Q: A glutamate sits on a strand of spermine/spermidine acetyltransferase from Vibrionaceae, in a patch of charged and polar residues. What does an antibody Fv need in order to bind there?

The target sequence: MSLELRKINQHNFYEICQLKVAPHQRNLVDTNALSLAEANFMPCAWFKGVYLENVPIGFILINADPERLSLWRLMIDSSRQNKGYGREAIRLLKSELVKEFCVSELYTSVVPGPDSPIDFYISCGFQRTGEWVEGREIELSVSLVA

The starting Fv: VH: QVQLQESGPGLVKPSETLSLTCTVSGFSISEYQLHWVRQAPGKGLEWLGVMDSDGSTNYNTPFTSRLTISVDTSKNQFSLKLSSVTAADTAVYYCARLSSYGLKHWGQGTLVTVSS VL: EIVLTQSPDFQSVTPKEKVTITCRASQSVYKDLHWYQQKPDQSPKLLIKHASTLLSGIPSRFSGSGSGTDFTLTINSLEAEDAATYYCQQKRGSPLTFGQGTKLEIK

Folding the sequences together gives this model.
């Protein structure tokens, strides 16, 4: 296990902001700079950089509403994709959220379509709840306690 | 139309393994989370566990050593095995589908009696 | 684990009465508390989600309230068909747990 989640601060935020998804994903995932800016306006933002042996490779943003944890952003840099790091980042994230929040589920939502990440999230254990978010996104959830 | 149907033997001998299958229609079990719940005669509801779509499991603590949940997505089947049963395992067993707020769709339940 | 304690365990009730059932959680479940009705020989039926939201098709005489640790299910004008056992259930923490049940019978 060589991945870890790290706090983002004045010393590493710039490098996190340089990470980019593949061109075909850019309509699906906001830039990290936009996500960090958005986090300043969220009452319950929880966010981390994903590191592989001291090298930043990804970013995670959680809306940590005490009533409902939801994953708002997950990205792995395009040069590091298709190596299982996204799935491993989710596994690590689930462990940290259980320790920090003591909740039974993590939620997310996805826009349906040909480039949708839904199969990725299903491969990480997420499943449909049967609900829709804002009429546009399929709601998914995953158990946090094994 | 969402349907869940439990099936399996109604009688199991002590010390043997209880084995049940939930067959679903109207949805794919790879896309929705299913849970096992049981109810002893005259008693309340007891949550048993779940398997997520990546094969990871979450079992209620008293059952962690005896319970195995499995999924066969090609047959739309969600299964339970409970080993080393005793009379205390006599119950109606339900499968149910989780939503964001609770167990909305339930099977009819199947009574399993543990008796010699 | 989060223990849910219902009160009363049993109540004999008269049609058209207002009935109140309580559920107390051993720690905060916020609004992740849900109510089920179970009639004899039937599966449980979800009545109320998120403490207070009625599911489609549930009569308006049912209502729910509360947040945190203290929750209430109310039947404002009991009908004979409401004779059943009622369970609260939380999904905030693992394992998922149910209250012990409250049985309502018609006098």

A: Every structure and effect on binding here is a prediction, presumably a reasonable guess, and none is measured. HC and LC mark the binder's heavy and light chains, each numbered sequentially rather than by an antibody scheme. Each candidate is built on the best design so far, called the reference, and compared with it.

Q: What comes of leucine in place of HC Ser99, in CDR-H3?

A: A large predicted gain, and this candidate becomes the reference. The starting Fv has no reliable placement on the target, whereas this one docks with HC Leu99 against target Gly130. Glycine leaves the backbone exposed, which plausibly gives a larger, nonpolar side chain somewhere to rest.

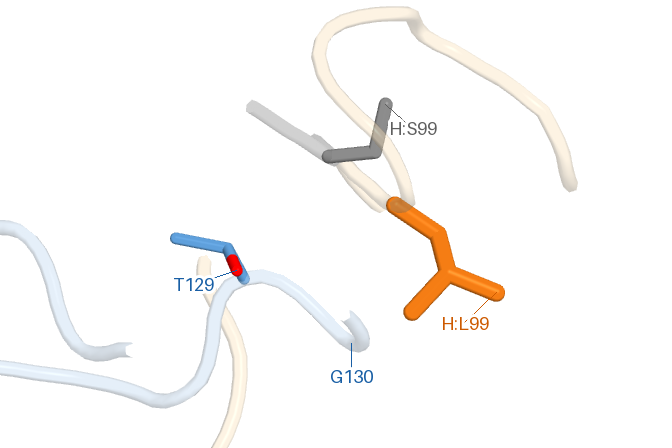
Leucine (orange) in place of HC Ser99 (gray), with target Thr129 and Gly130 (blue). These views use one predicted model apiece and draw its polar contacts as dashes; some don't hold up in repeat predictions, and the text doesn't count them.

Q: And arginine in place of HC Leu98 with alanine in place of HC Lys104, both in CDR-H3?

A: Predicted binding is stronger, and both are carried forward. HC Leu98 only grazes target Glu105 and Thr129, while arginine forms a salt bridge with Glu105. HC position 104 makes no lasting contact before or after. Other contacts shift too: HC Tyr101, for example, gains a hydrogen bond to target Arg68. The charge pairing is a likely explanation, but neither substitution is tested alone.

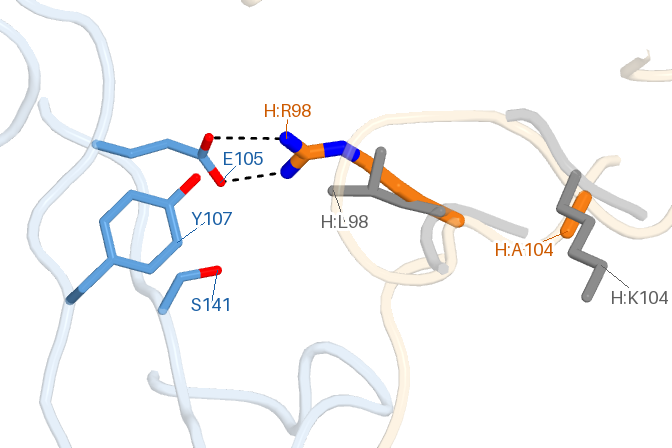
Arginine in place of HC Leu98 and alanine in place of HC Lys104, with target Glu105, Tyr107 and Ser141.

Q: How does leucine in place of HC Gln33, in CDR-H1, fare?

A: It underperforms badly in silico, so the reference stands. The glutamine only brushes target Gln127 and Ser143, yet with leucine the complex cannot be modelled with confidence. Such light contacts do not explain so large an effect.

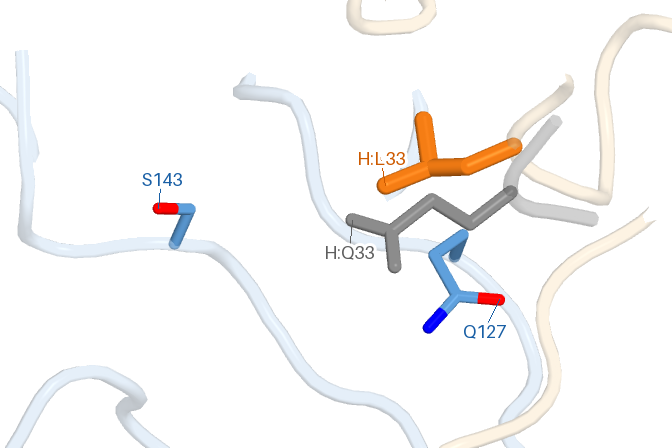
Leucine in place of HC Gln33, with target Gln127 and Ser143.

Q: What about threonine in place of HC Tyr101, in CDR-H3?

A: It is computed to be favorable and joins the reference. The tyrosine's hydrogen bond to target Arg68 goes, and threonine hardly reaches target Glu105 and Tyr107. Although some contacts elsewhere are lost, HC Arg98 now hydrogen-bonds to target Tyr107 and Ser141 and lies against Thr129. A smaller neighbor may let the arginine settle in more closely.

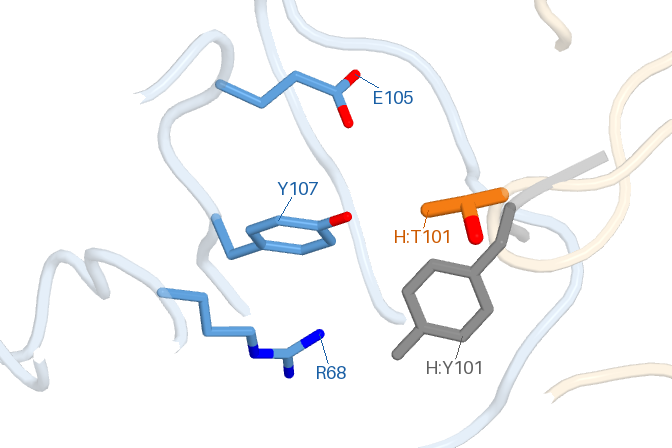
Threonine in place of HC Tyr101, with target Arg68, Glu105 and Tyr107.

Q: What happens with histidine in place of HC Arg98?

A: Predicted binding is far weaker, and arginine stays. With histidine there is no dependable docking arrangement. It is shorter and mostly uncharged, so it probably cannot reproduce the salt bridge to target Glu105 while also reaching Tyr107 and Ser141.

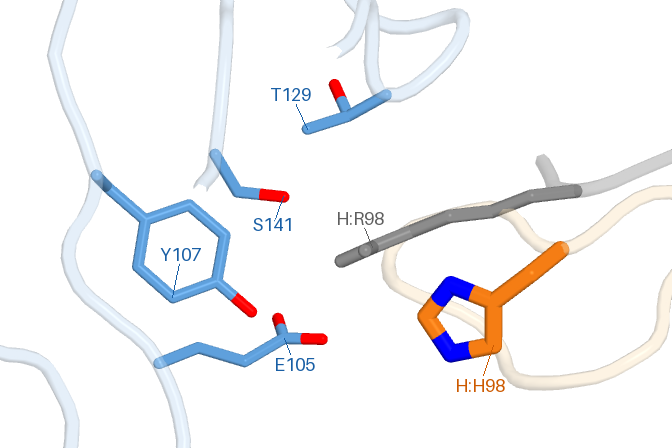
Histidine in place of HC Arg98, with target Glu105, Tyr107, Thr129 and Ser141.

Q: And leucine in place of HC Tyr32, in CDR-H1, with asparagine in place of LC Lys91, in CDR-L3?

A: The pair brings a large predicted loss and is dropped. In the reference, HC Tyr32 leans on target Arg128 and hydrogen-bonds through its backbone to Gln127, while LC Lys91 forms a salt bridge with target Glu105. The candidate's placement is uncertain. Losing the ring, the charge or both could be responsible.

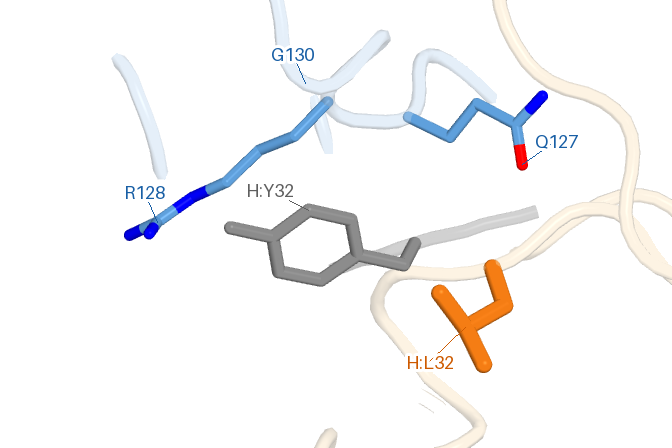
Leucine in place of HC Tyr32, with target Gln127, Arg128 and Gly130.

Q: What about threonine in place of HC Arg98 with histidine in place of HC Ser100, also in CDR-H3?

A: Together they are predicted to diminish binding sharply, so neither is kept. Histidine retains the serine's backbone hydrogen bond with target Thr129, meets Tyr107 and hydrogen-bonds to Glu139. Threonine, however, merely skims target Arg128 and Thr129, and HC Asp54 loses its salt bridge to target Lys94. The new contacts apparently cannot make up for that bridge and the arginine's network.

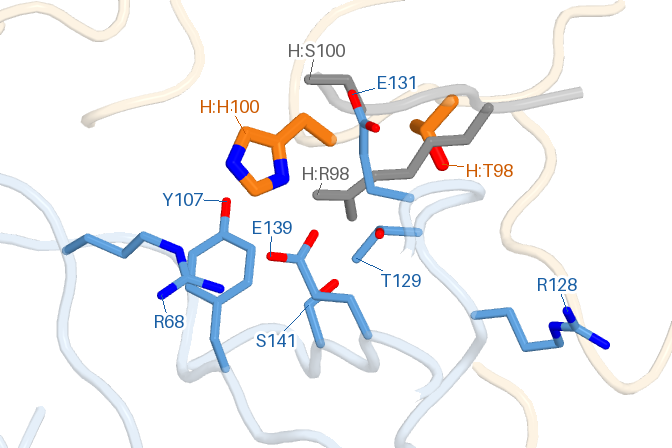
Threonine in place of HC Arg98 and histidine in place of HC Ser100, with target Tyr107, Arg128, Thr129 and Glu139.

Q: How does tyrosine in place of LC Arg92, in CDR-L3, compare?

A: It is computed to be strongly unfavorable, leaving the reference unchanged. The arginine lies along target Glu67 and hydrogen-bonds to that residue's backbone, while its own backbone bonds to target Ser104. Tyrosine yields no convincing complex. A flexible, positive side chain presumably suits this acidic spot better than a rigid ring.

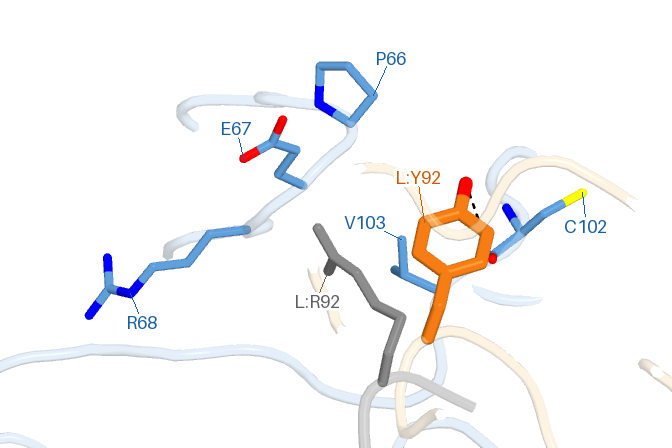
Tyrosine in place of LC Arg92, with target Pro66, Glu67 and Arg68.

Q: What comes of phenylalanine in place of HC Arg98 with glutamate in place of LC Tyr30, in CDR-L1?

A: This candidate underperforms by a wide margin in silico and is set aside. It has no trustworthy binding geometry. Phenylalanine cannot supply the salt bridge to target Glu105, and glutamate puts a negative charge where the tyrosine rests on target Glu67. Either could hurt.

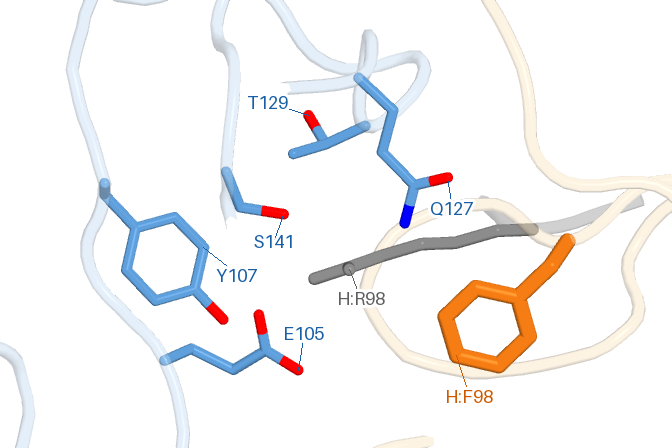
Phenylalanine in place of HC Arg98, with target Glu105, Tyr107, Thr129 and Ser141.

Q: And glutamate in place of HC Asp52, in CDR-H2, with threonine in place of LC Tyr30?

A: Predicted binding is much weaker, and the reference holds. Glutamate preserves the aspartate's hydrogen bond to target Ser143, but neighboring HC Ser53 and HC Asp54 lose their packing against target Gly125 and Cys124, respectively. Threonine gives up the contact with target Glu67. The longer acid may displace CDR-H2, though its share of the loss is unclear.

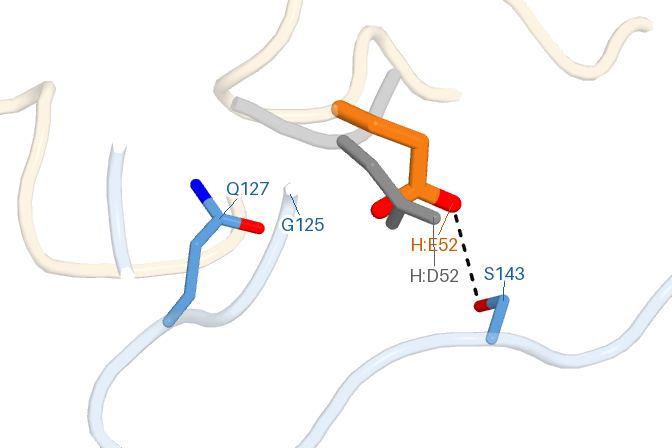
Glutamate in place of HC Asp52, with target Gly125, Gln127 and Ser143.

Q: What about arginine in place of both HC Gln33 and HC Ser100?

A: The result is a large predicted loss, and neither is retained. Unlike the glutamine, HC Arg33 engages target Glu105 and Ser141. HC Arg100 keeps the backbone bond to target Thr129 and adds a salt bridge to Glu139, but comes close to the target's positive Arg68. Meanwhile HC Arg98 loses its hold on target Tyr107, Thr129 and Ser141. Repulsion and competition for the same partners may outweigh the added contacts.

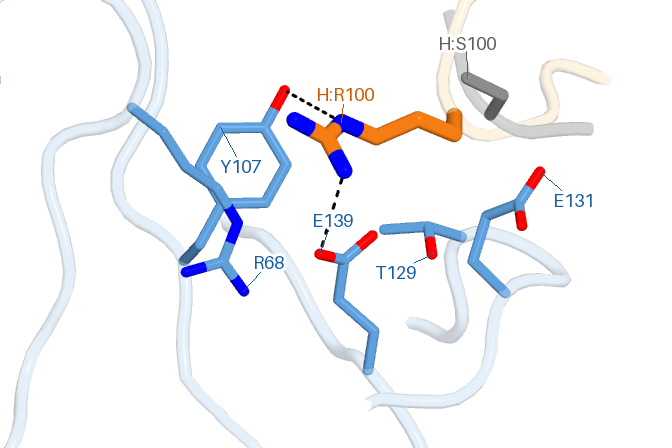
Arginine in place of HC Ser100, with target Arg68, Tyr107, Thr129, Glu131 and Glu139.

Q: How does glutamate in place of both HC Asp52 and LC Tyr30 fare?

A: It is computed to be highly unfavorable, so the reference remains. The original residues contact target Ser143 and Glu67, respectively, but this candidate has no settled placement. The version with threonine at LC position 30 still docks, which suggests that a negative charge near target Glu67 is a liability.

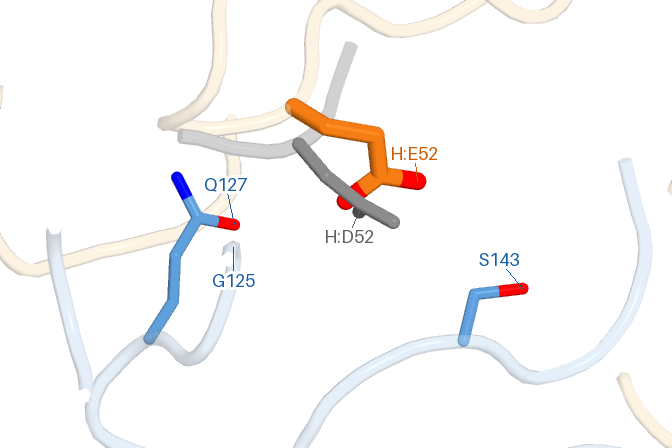
Glutamate in place of HC Asp52, shown with target Gly125, Gln127 and Ser143.

Q: What happens with methionine in place of HC Gln33?

A: It is predicted to diminish binding greatly, and glutamine stays. Light contact with target Gln127, Arg128 and Ser143 gives way to an uncertain complex, as with leucine. The contacts offer no clear cause, though this position may need a polar, uncharged side chain.

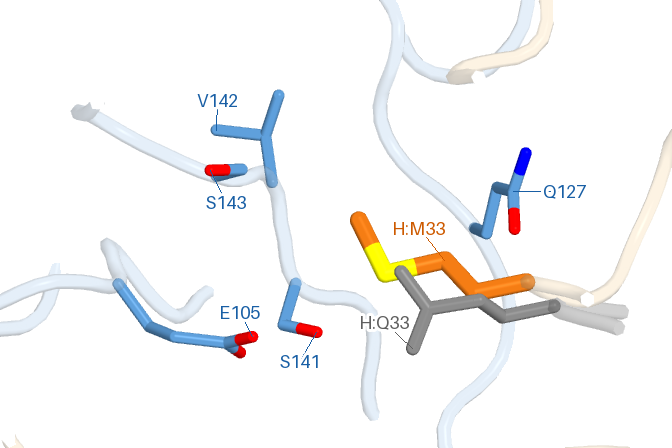
Methionine in place of HC Gln33, with target Glu105, Gln127, Ser141 and Ser143.

Q: And methionine in place of LC Tyr30 with tryptophan in place of LC Arg92?

A: The pair underperforms heavily in silico and is not adopted. Both new residues still touch target Glu67, and tryptophan also reaches Val103, but the arginine's hydrogen bond to the Glu67 backbone disappears. So does the salt bridge between HC Asp54 and target Lys94. This fits a preference for arginine over rings at LC position 92, although methionine may contribute.

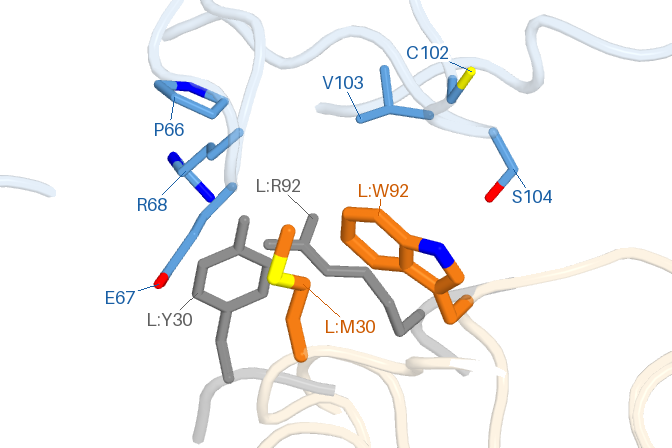
Methionine in place of LC Tyr30 and tryptophan in place of LC Arg92, with target Glu67, Val103 and Ser104.

Q: Which design ranks highest overall?

A: The one combining HC Arg98, Leu99, Thr101 and Ala104, whose predicted binding is far stronger than the starting Fv's and whose interface is modelled with confidence.

Its sequence: VH: QVQLQESGPGLVKPSETLSLTCTVSGFSISEYQLHWVRQAPGKGLEWLGVMDSDGSTNYNTPFTSRLTISVDTSKNQFSLKLSSVTAADTAVYYCARRLSTGLAHWGQGTLVTVSS VL: EIVLTQSPDFQSVTPKEKVTITCRASQSVYKDLHWYQQKPDQSPKLLIKHASTLLSGIPSRFSGSGSGTDFTLTINSLEAEDAATYYCQQKRGSPLTFGQGTKLEIK

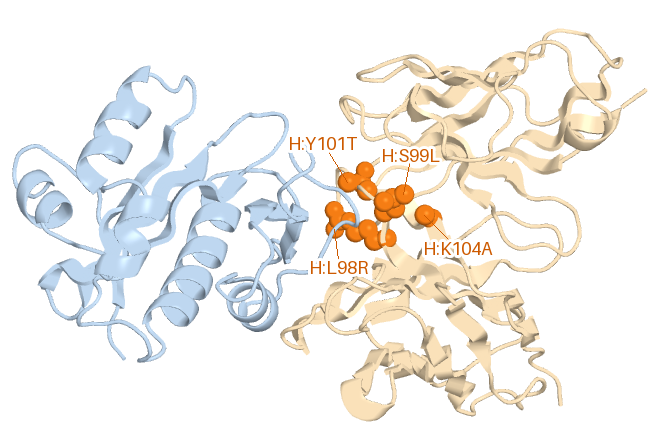
The whole complex, with the target pale blue, the binder pale orange and side chains that differ from the start as orange spheres.

Q: So what does this target want from a binder?

A: The predictions favor positive side chains facing its glutamates: HC Arg98 and LC Lys91 at target Glu105, LC Arg92 at target Glu67, and framework LC Lys49 at target Glu131. In CDR-H3 they also favor leucine at HC position 99, against target Gly130, and the smaller threonine over tyrosine at HC position 101.

Around these, HC Glu31 and the ring of HC Tyr32 hold target Arg128, and HC Ser100 pairs backbones with target Thr129. The short, polar HC Asp52, Ser53 and Asp54 meet target Ser143, the backbone around Gly125, and Lys94, respectively.

The predictions argue against replacing HC Arg98, making HC Gln33 hydrophobic, or putting a ring at LC position 92. With less certainty, because the substitutions come in pairs, they also disfavor an acid at LC position 30, a longer acid at HC position 52, and extra arginines crowding HC Arg98.